Student: The target is a YbjN domain-containing protein from Cellulomonas, possibly just one domain of it: MGFFTKPDAAGAAAGPEPLSHERITAVLDARDMKYGVDDDGDIGGYWDGHLFYFFRIGGQQEYLQVRGRWNRKVGLDQYARVVDLVNTWNSEKLWPKGYVRAEDDVVGVYAEHTVDYEHGVTDQQIDLHLACGITTALSLFEQLDEAYPAEAALAKAEYESE

The starting design is an 86-residue minibinder: RRRLRDDERRERRQESNAEKAFDMLFDNVADSSASAPITRVVLDFVEDVGSRGGDDFRRAARNVYRRHRDRLSPPIRAAFAFFVRR

A model of the two together, with the target as the first chain:
Amino acid sequence: MGFFTKPDAAGAAAGPEPLSHERITAVLDARDMKYGVDDDGDIGGYWDGHLFYFFRIGGQQEYLQVRGRWNRKVGLDQYARVVDLVNTWNSEKLWPKGYVRAEDDVVGVYAEHTVDYEHGVTDQQIDLHLACGITTALSLFEQLDEAYPAEAALAKAEYESE
Amino acid sequence: RRRLRDDERRERRQESNAEKAFDMLFDNVADSSASAPITRVVLDFVEDVGSRGGDDFRRAARNVYRRHRDRLSPPIRAAFAFFVRR
């Protein structure tokens, strides 16, 4: 009989709430992470020299997307090899969604983790989303660094000198 | 040359954004069951680093692991024991 007497009304504030800019920055602040807001109002920062963004997308900005870009400079003659490495990662790992683009004279590699929060989200879910999105992207990028160690070393030296 | 070593020590003492991200991951894993998908991320990470991670990446991973070790589930601690031994 008594085992149906909970939920406690005192826990009402723990339910999911709409995603917002301030809730994302609060998670980054709680983790003492360095980030900024760009001219378009988008939250971003650098992890191991890679530029990450924390986008709110969708018609009501209800999708949270963590997107990182591999910052090592590799020429377009390597495009097919990089596609193969990223495709292999995608075939073996749950996260992130990796993809490759030809960008001017270098290969662009992106890692994305996107979730629809149209029904709300908790602070713990945002924390988990950022943890997963950032660390799985960094792990993919580390695998690419191992394939291109000279380019990785150069980019790391430039990032540390700034 | 001496000033260069001092700068290197200072940089290593300051926790980077990347290290903070892995701290964040381990916090989430410490509160999760061994079967949770986020636990799989950590197990895959340990396997990859153990087989082919770079020295700087391995060192950072070990530092973060040491900070969380007492909170981690037995399967995760066992996986890192292999990594730390090798």

How does it sit?

Tutor: All structures and outcomes here are computed predictions, not laboratory measurements. The binder's first helix lays Ala21, Phe22, Met24 and Leu25 against a largely nonpolar target helix face running from Leu130 to Leu138. Beside them, Asn17 hydrogen-bonds to the target's backbone, while Lys20 and Asp27 form salt bridges with its Asp32 and Arg31. The second helix reaches the target's Lys93 and Trp95, and the third touches its Glu142.

Student: The first candidate changes the binder's Leu25 to Glu, Ile38 to Ala and Gly53 to Asn. Keep or toss?

Tutor: Toss; predicted binding is far worse, with no reliable placement on the target. Leu25 originally rests on the target's Thr135 and Ile38 on its Leu128, while loop residue Gly53 only grazes its Glu142. Burying a charge or shrinking a nonpolar contact could each hurt.

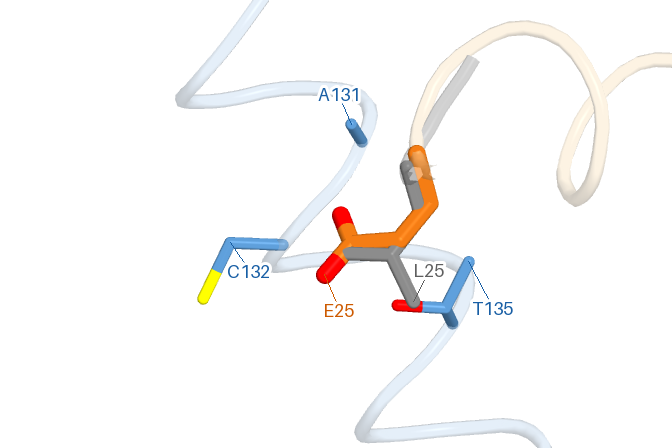
Leu25 to Glu near the target's Ala131, Cys132 and Thr135, with the old side chain gray, the new one orange and target residues blue. In every panel, a dashed line is a polar contact in that particular model; only those that persist from model to model count as bonds in the text.

Student: Tighter or looser after Asn17 to Glu, Leu25 to Ser and Asp44 to Gln?

Tutor: Much looser in the prediction, which finds no dependable pose. Asp44 only brushes the target's Lys93, so the other substitutions seem likelier culprits. Glutamate cannot donate hydrogen bonds as Asn17's amide can, and serine offers little of Leu25's nonpolar surface.

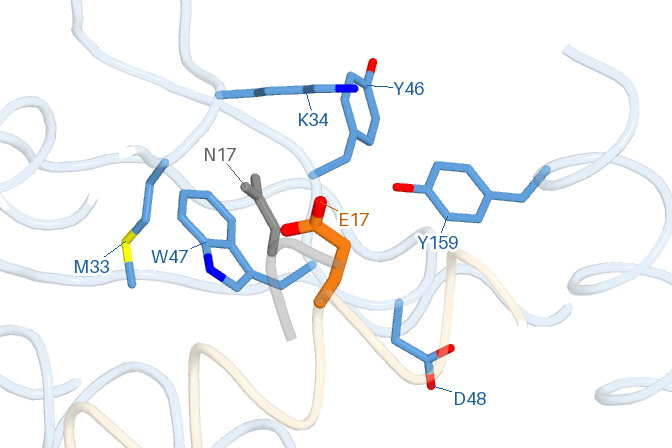
Asn17 to Glu, designs superimposed, near the target's Met33, Lys34, Tyr46 and Trp47.

Student: True or false: with Lys20 to Phe, Asp27 to Ser and Ile38 to Met, predicted binding falls below the working design's.

Tutor: True, far below, and the binder's position becomes uncertain. The first two substitutions remove the charges that pair with the target's Asp32 and Arg31. That plausibly matters, though the change against its Leu128 may contribute.

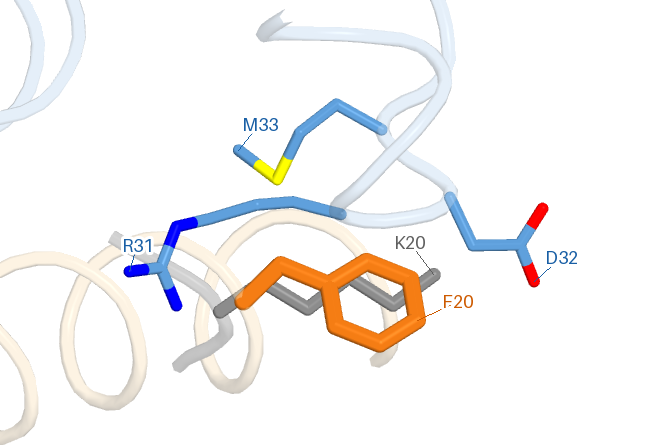
Lys20 to Phe beside the target's Arg31, Asp32 and Met33.

Student: Would I regret ordering Lys20 to His alone?

Tutor: Probably; predicted binding gets worse. Histidine still packs against the target's Asp32 and Met33 and keeps the hydrogen bond to Asp32's backbone, but the salt bridge disappears. Histidine is mostly neutral, so this suggests that lysine's charge helps.

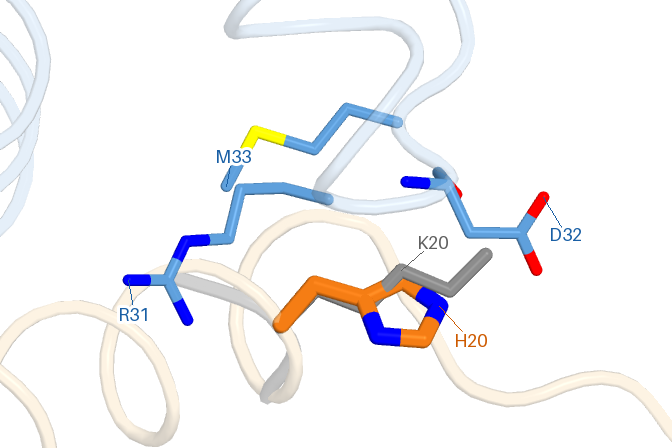
Lys20 to His beside the target's Arg31, Asp32 and Met33.

Student: Phe22 to Gln, Asp23 to Tyr and Asp44 to Leu: keep or toss?

Tutor: Toss; modelled binding worsens. Phe22 covers the target's Thr135 and Leu138, whereas glutamine just skims Thr135. Tyr23 hardly reaches the target's Arg31, like the aspartate before it, and Leu44 finds its Leu94. Losing the ring may outweigh that gain, but the binder also shifts, blurring the cause.

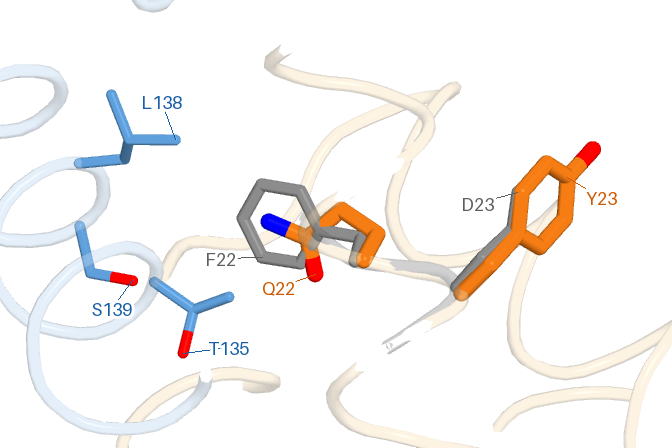
Phe22 to Gln and Asp23 to Tyr, with the target's Thr135, Leu138 and Ser139.

Student: Tighter or looser with Asn17 to Gln, Met24 to Leu and Ile38 to Met?

Tutor: Looser, by prediction. Gln17 preserves asparagine's contacts, Leu24 adds the target's Val27 and Met33, and Met38 adds its Trp95 and Cys132. However, the binder's Asn28 loses its hydrogen bond to the target's Asp127. Extra contacts need not mean a better fit.

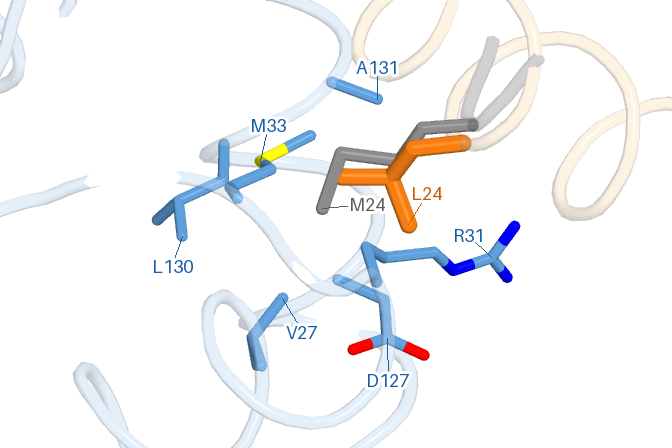
Met24 to Leu among the target's Val27, Arg31, Met33, Asp127, Leu130 and Ala131.

Student: True or false: Arg52 to His weakens predicted binding.

Tutor: False; it improves, and this becomes the working design. At the end of the second helix, arginine lies against the target's Gln143 and Glu146 without a salt bridge. Histidine hydrogen-bonds to Glu146, and the binder's Arg40 gains contact with the target's Leu94. The shorter side chain may simply place its donor better.

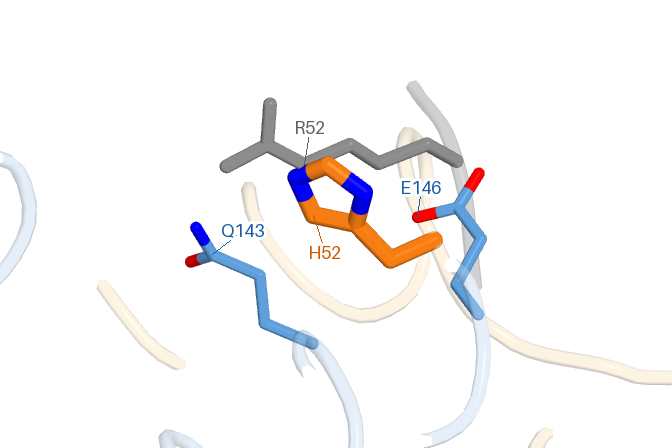
Arg52 to His beside the target's Gln143 and Glu146.

Student: Would I regret Leu4 to Phe with Val41 to Gln?

Tutor: Probably; predicted binding is far worse. Leu4, in the N-terminal tail, has no stable contact, while phenylalanine settles onto the target's strands around Tyr46 and Tyr53. Position 41 trades the target's Trp95 and Thr136 for Leu94. The binder moves, and its Asn17 leaves the target's Met33, so the new patch may compete with the original fit.

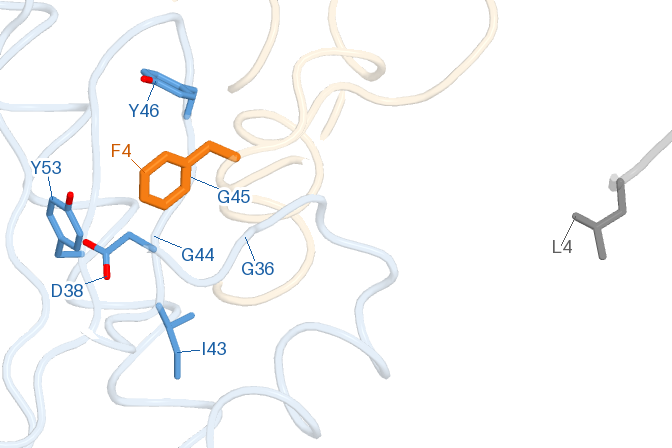
Leu4 to Phe, designs superimposed, near the target's Gly36, Gly44, Tyr46 and Tyr53.

Student: Asp44 to Ser: keep or toss?

Tutor: Toss; computed binding worsens. Aspartate sits against the target's Lys93. Serine hydrogen-bonds to that lysine, but the binder's Arg40 and Val41 lose contact with the target's Leu94 and Thr136, respectively. A negative charge probably suits this spot better than a neutral hydroxyl.

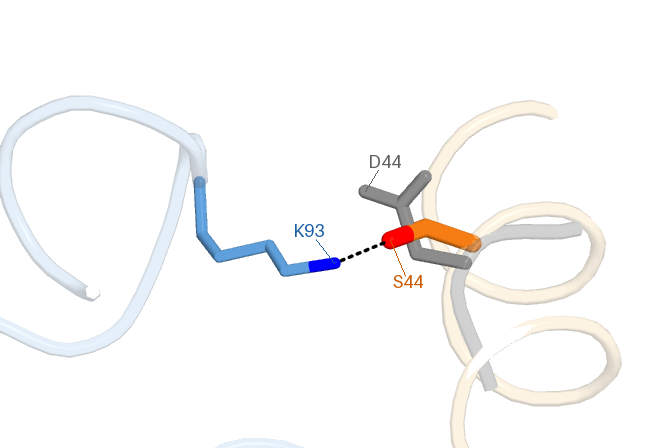
Asp44 to Ser beside the target's Lys93.

Student: Tighter or looser after Glu15 to Arg, Met24 to Leu and Val42 to Ile?

Tutor: Predicted to be much looser. Positions 15 and 42 make no lasting target contact before or after. Leu24 again adds the target's Val27 and Met33, but the pose shifts and the binder's Asn28 loses its hydrogen bond. The contacts don't explain so large a drop.

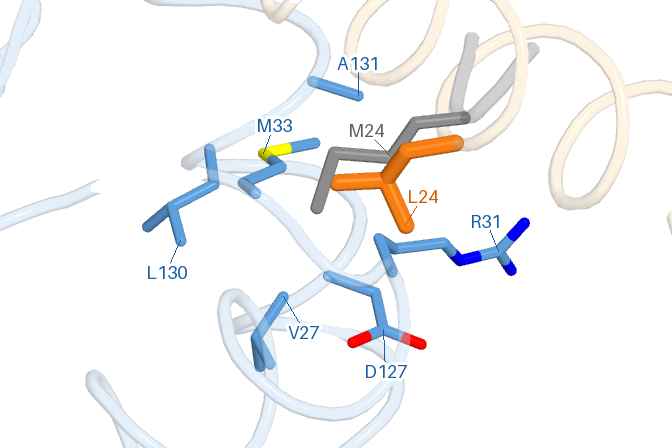
Met24 to Leu among the target's Val27, Arg31, Met33, Asp127, Leu130 and Ala131.

Student: True or false: with Met24 to Tyr, predicted binding falls below the working design's.

Tutor: True, by a wide margin, and no trustworthy pose remains. Methionine fits among the target's Arg31, Asp127, Leu130 and Ala131. Leucine can also occupy that space, so tyrosine's rigid, hydroxyl-tipped ring is probably too bulky.

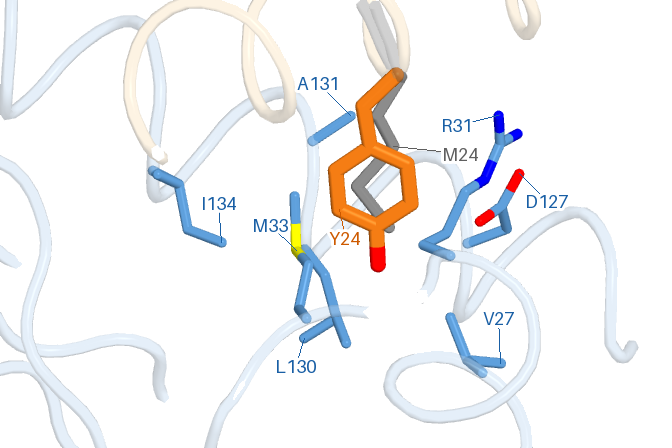
Met24 to Tyr near the target's Val27, Arg31, Met33, Leu130, Ala131 and Ile134.

Student: Is Leu25 to Lys something I'd regret ordering?

Tutor: Probably; predicted binding drops sharply, leaving no convincing placement. This isolates position 25, where leucine packs against the target's Thr135. Together with the glutamate and serine candidates, it suggests that this sheltered spot needs a nonpolar side chain.

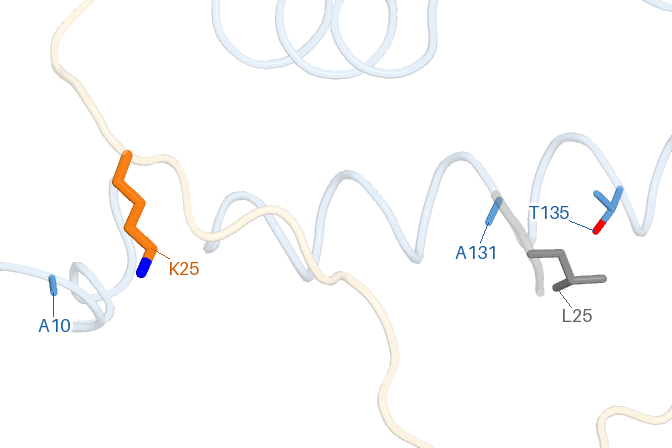
Leu25 to Lys, designs superimposed, near the target's Ala131 and Thr135.

Student: Glu11 to Pro, Ala18 to Thr and Met24 to Leu: keep or toss?

Tutor: Keep all three in the working design; predicted binding improves. Ala18 only grazes the target, whereas threonine hydrogen-bonds to the backbone of the target's Asp48. Leu24 adds the target's Met33, and Pro11, like the glutamate, makes no steady contact. The binder's Asp23 also pairs with the target's Arg31, although some contacts go, including Asn28's hydrogen bond again. Thr18 is a tempting explanation, since Leu24 also appears in two weaker candidates, but nothing isolates it.

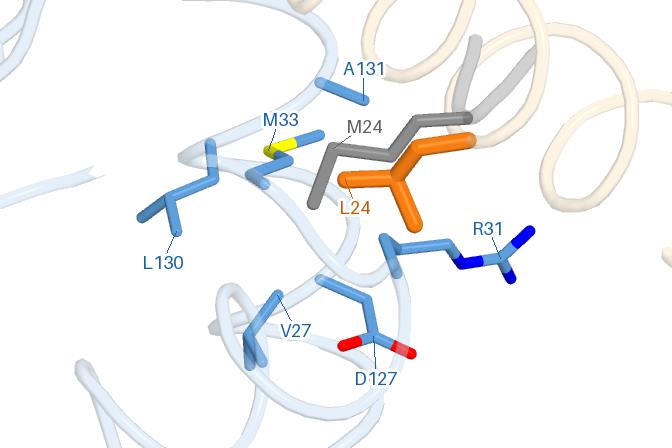
Met24 to Leu among the target's Val27, Arg31, Met33, Asp127, Leu130 and Ala131.

Student: Tighter or looser with Val41 to Gln and Ala60 to Lys?

Tutor: Tighter in the model, so both carry forward. Gln41 keeps valine's contact with the target's Trp95 and adds its Leu94. On the third helix, Ala60 has no regular partner, but lysine reaches the target's Asp48 and forms a salt bridge. The binder's Thr18 gains a further hydrogen bond to that aspartate. Gln41 fares poorly alongside Phe4, so the lysine may be what helps, though the two share the credit.

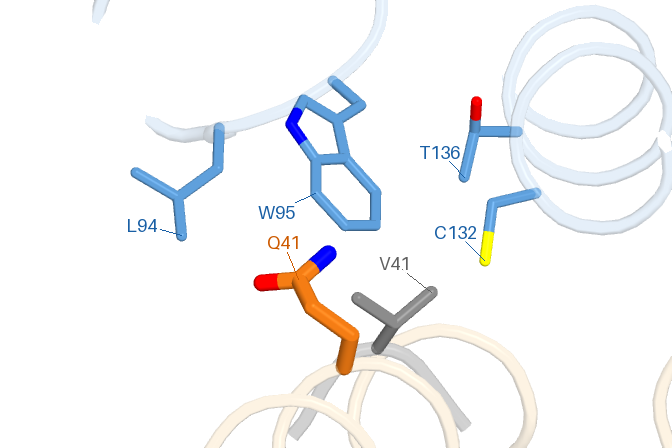
Val41 to Gln near the target's Leu94, Trp95, Cys132 and Thr136.

Student: True or false: Arg3 to Pro, Glu8 to Val and Ser32 to His weaken predicted binding.

Tutor: True, and greatly. These loop positions originally make little or no contact. Pro3 now meets the target's Glu103, Val8 lies on its Gly36, Gly44 and Tyr53, and His32 stays free. The binder shifts, losing Thr18's added hydrogen bond and Asp23's salt bridge. As with Phe4, a stickier tail may disturb the main interface.

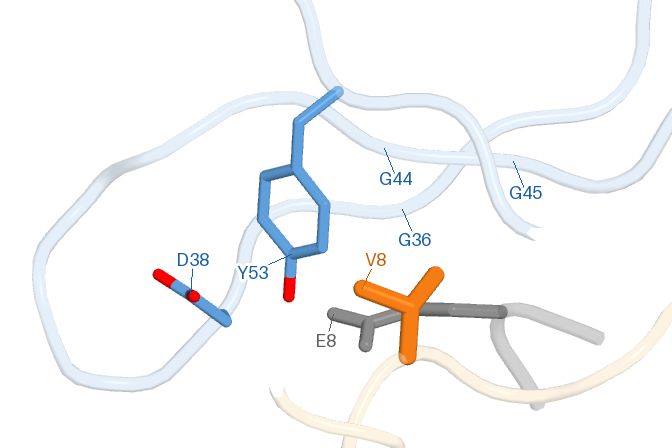
Glu8 to Val, designs superimposed, near the target's Gly36, Asp38, Gly44, Gly45 and Tyr53.

Student: Which design comes out best overall?

Tutor: The one carrying Pro11, Thr18, Leu24, Gln41, His52 and Lys60. Its predicted binding is far better than the start's, with a confidently modelled interface. Its sequence is: RRRLRDDERRPRRQESNTEKAFDLLFDNVADSSASAPITRQVLDFVEDVGSHGGDDFRRKARNVYRRHRDRLSPPIRAAFAFFVRR

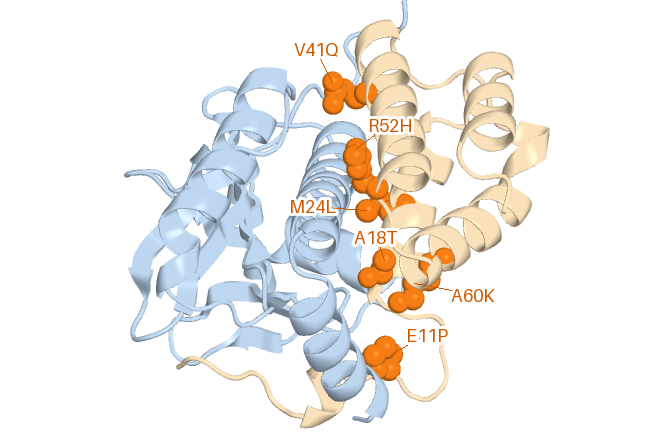
The final complex, with the target pale blue, the binder pale orange and side chains that differ from the start as orange spheres.

Student: What does this target want from a binder?

Tutor: The predictions favor a nonpolar core on the first helix: Ala21, Phe22, a medium-sized residue at 24 and leucine at 25, facing the target's Ala131, Ile134 and Thr135. Around it, they favor polar partners for the target's rim. Asn17 bonds to its backbone, Lys20 sits by its Asp32, and Asp23 and Asp27 pair with its Arg31.

Farther out, the binder's Asp44 and Asp48 meet the target's Lys93, Gln41 rests on its Leu94 and Trp95, and His52 bonds to its Glu146. Thr18 and Lys60 converge on the target's Asp48, though neither is tested alone.

The predictions disfavor a bulky ring at 24, charged or polar residues at 25, and removing the charge at 20 or 44. More tentatively, they also disfavor making the tail greasier, since its new contacts come with a displaced binder.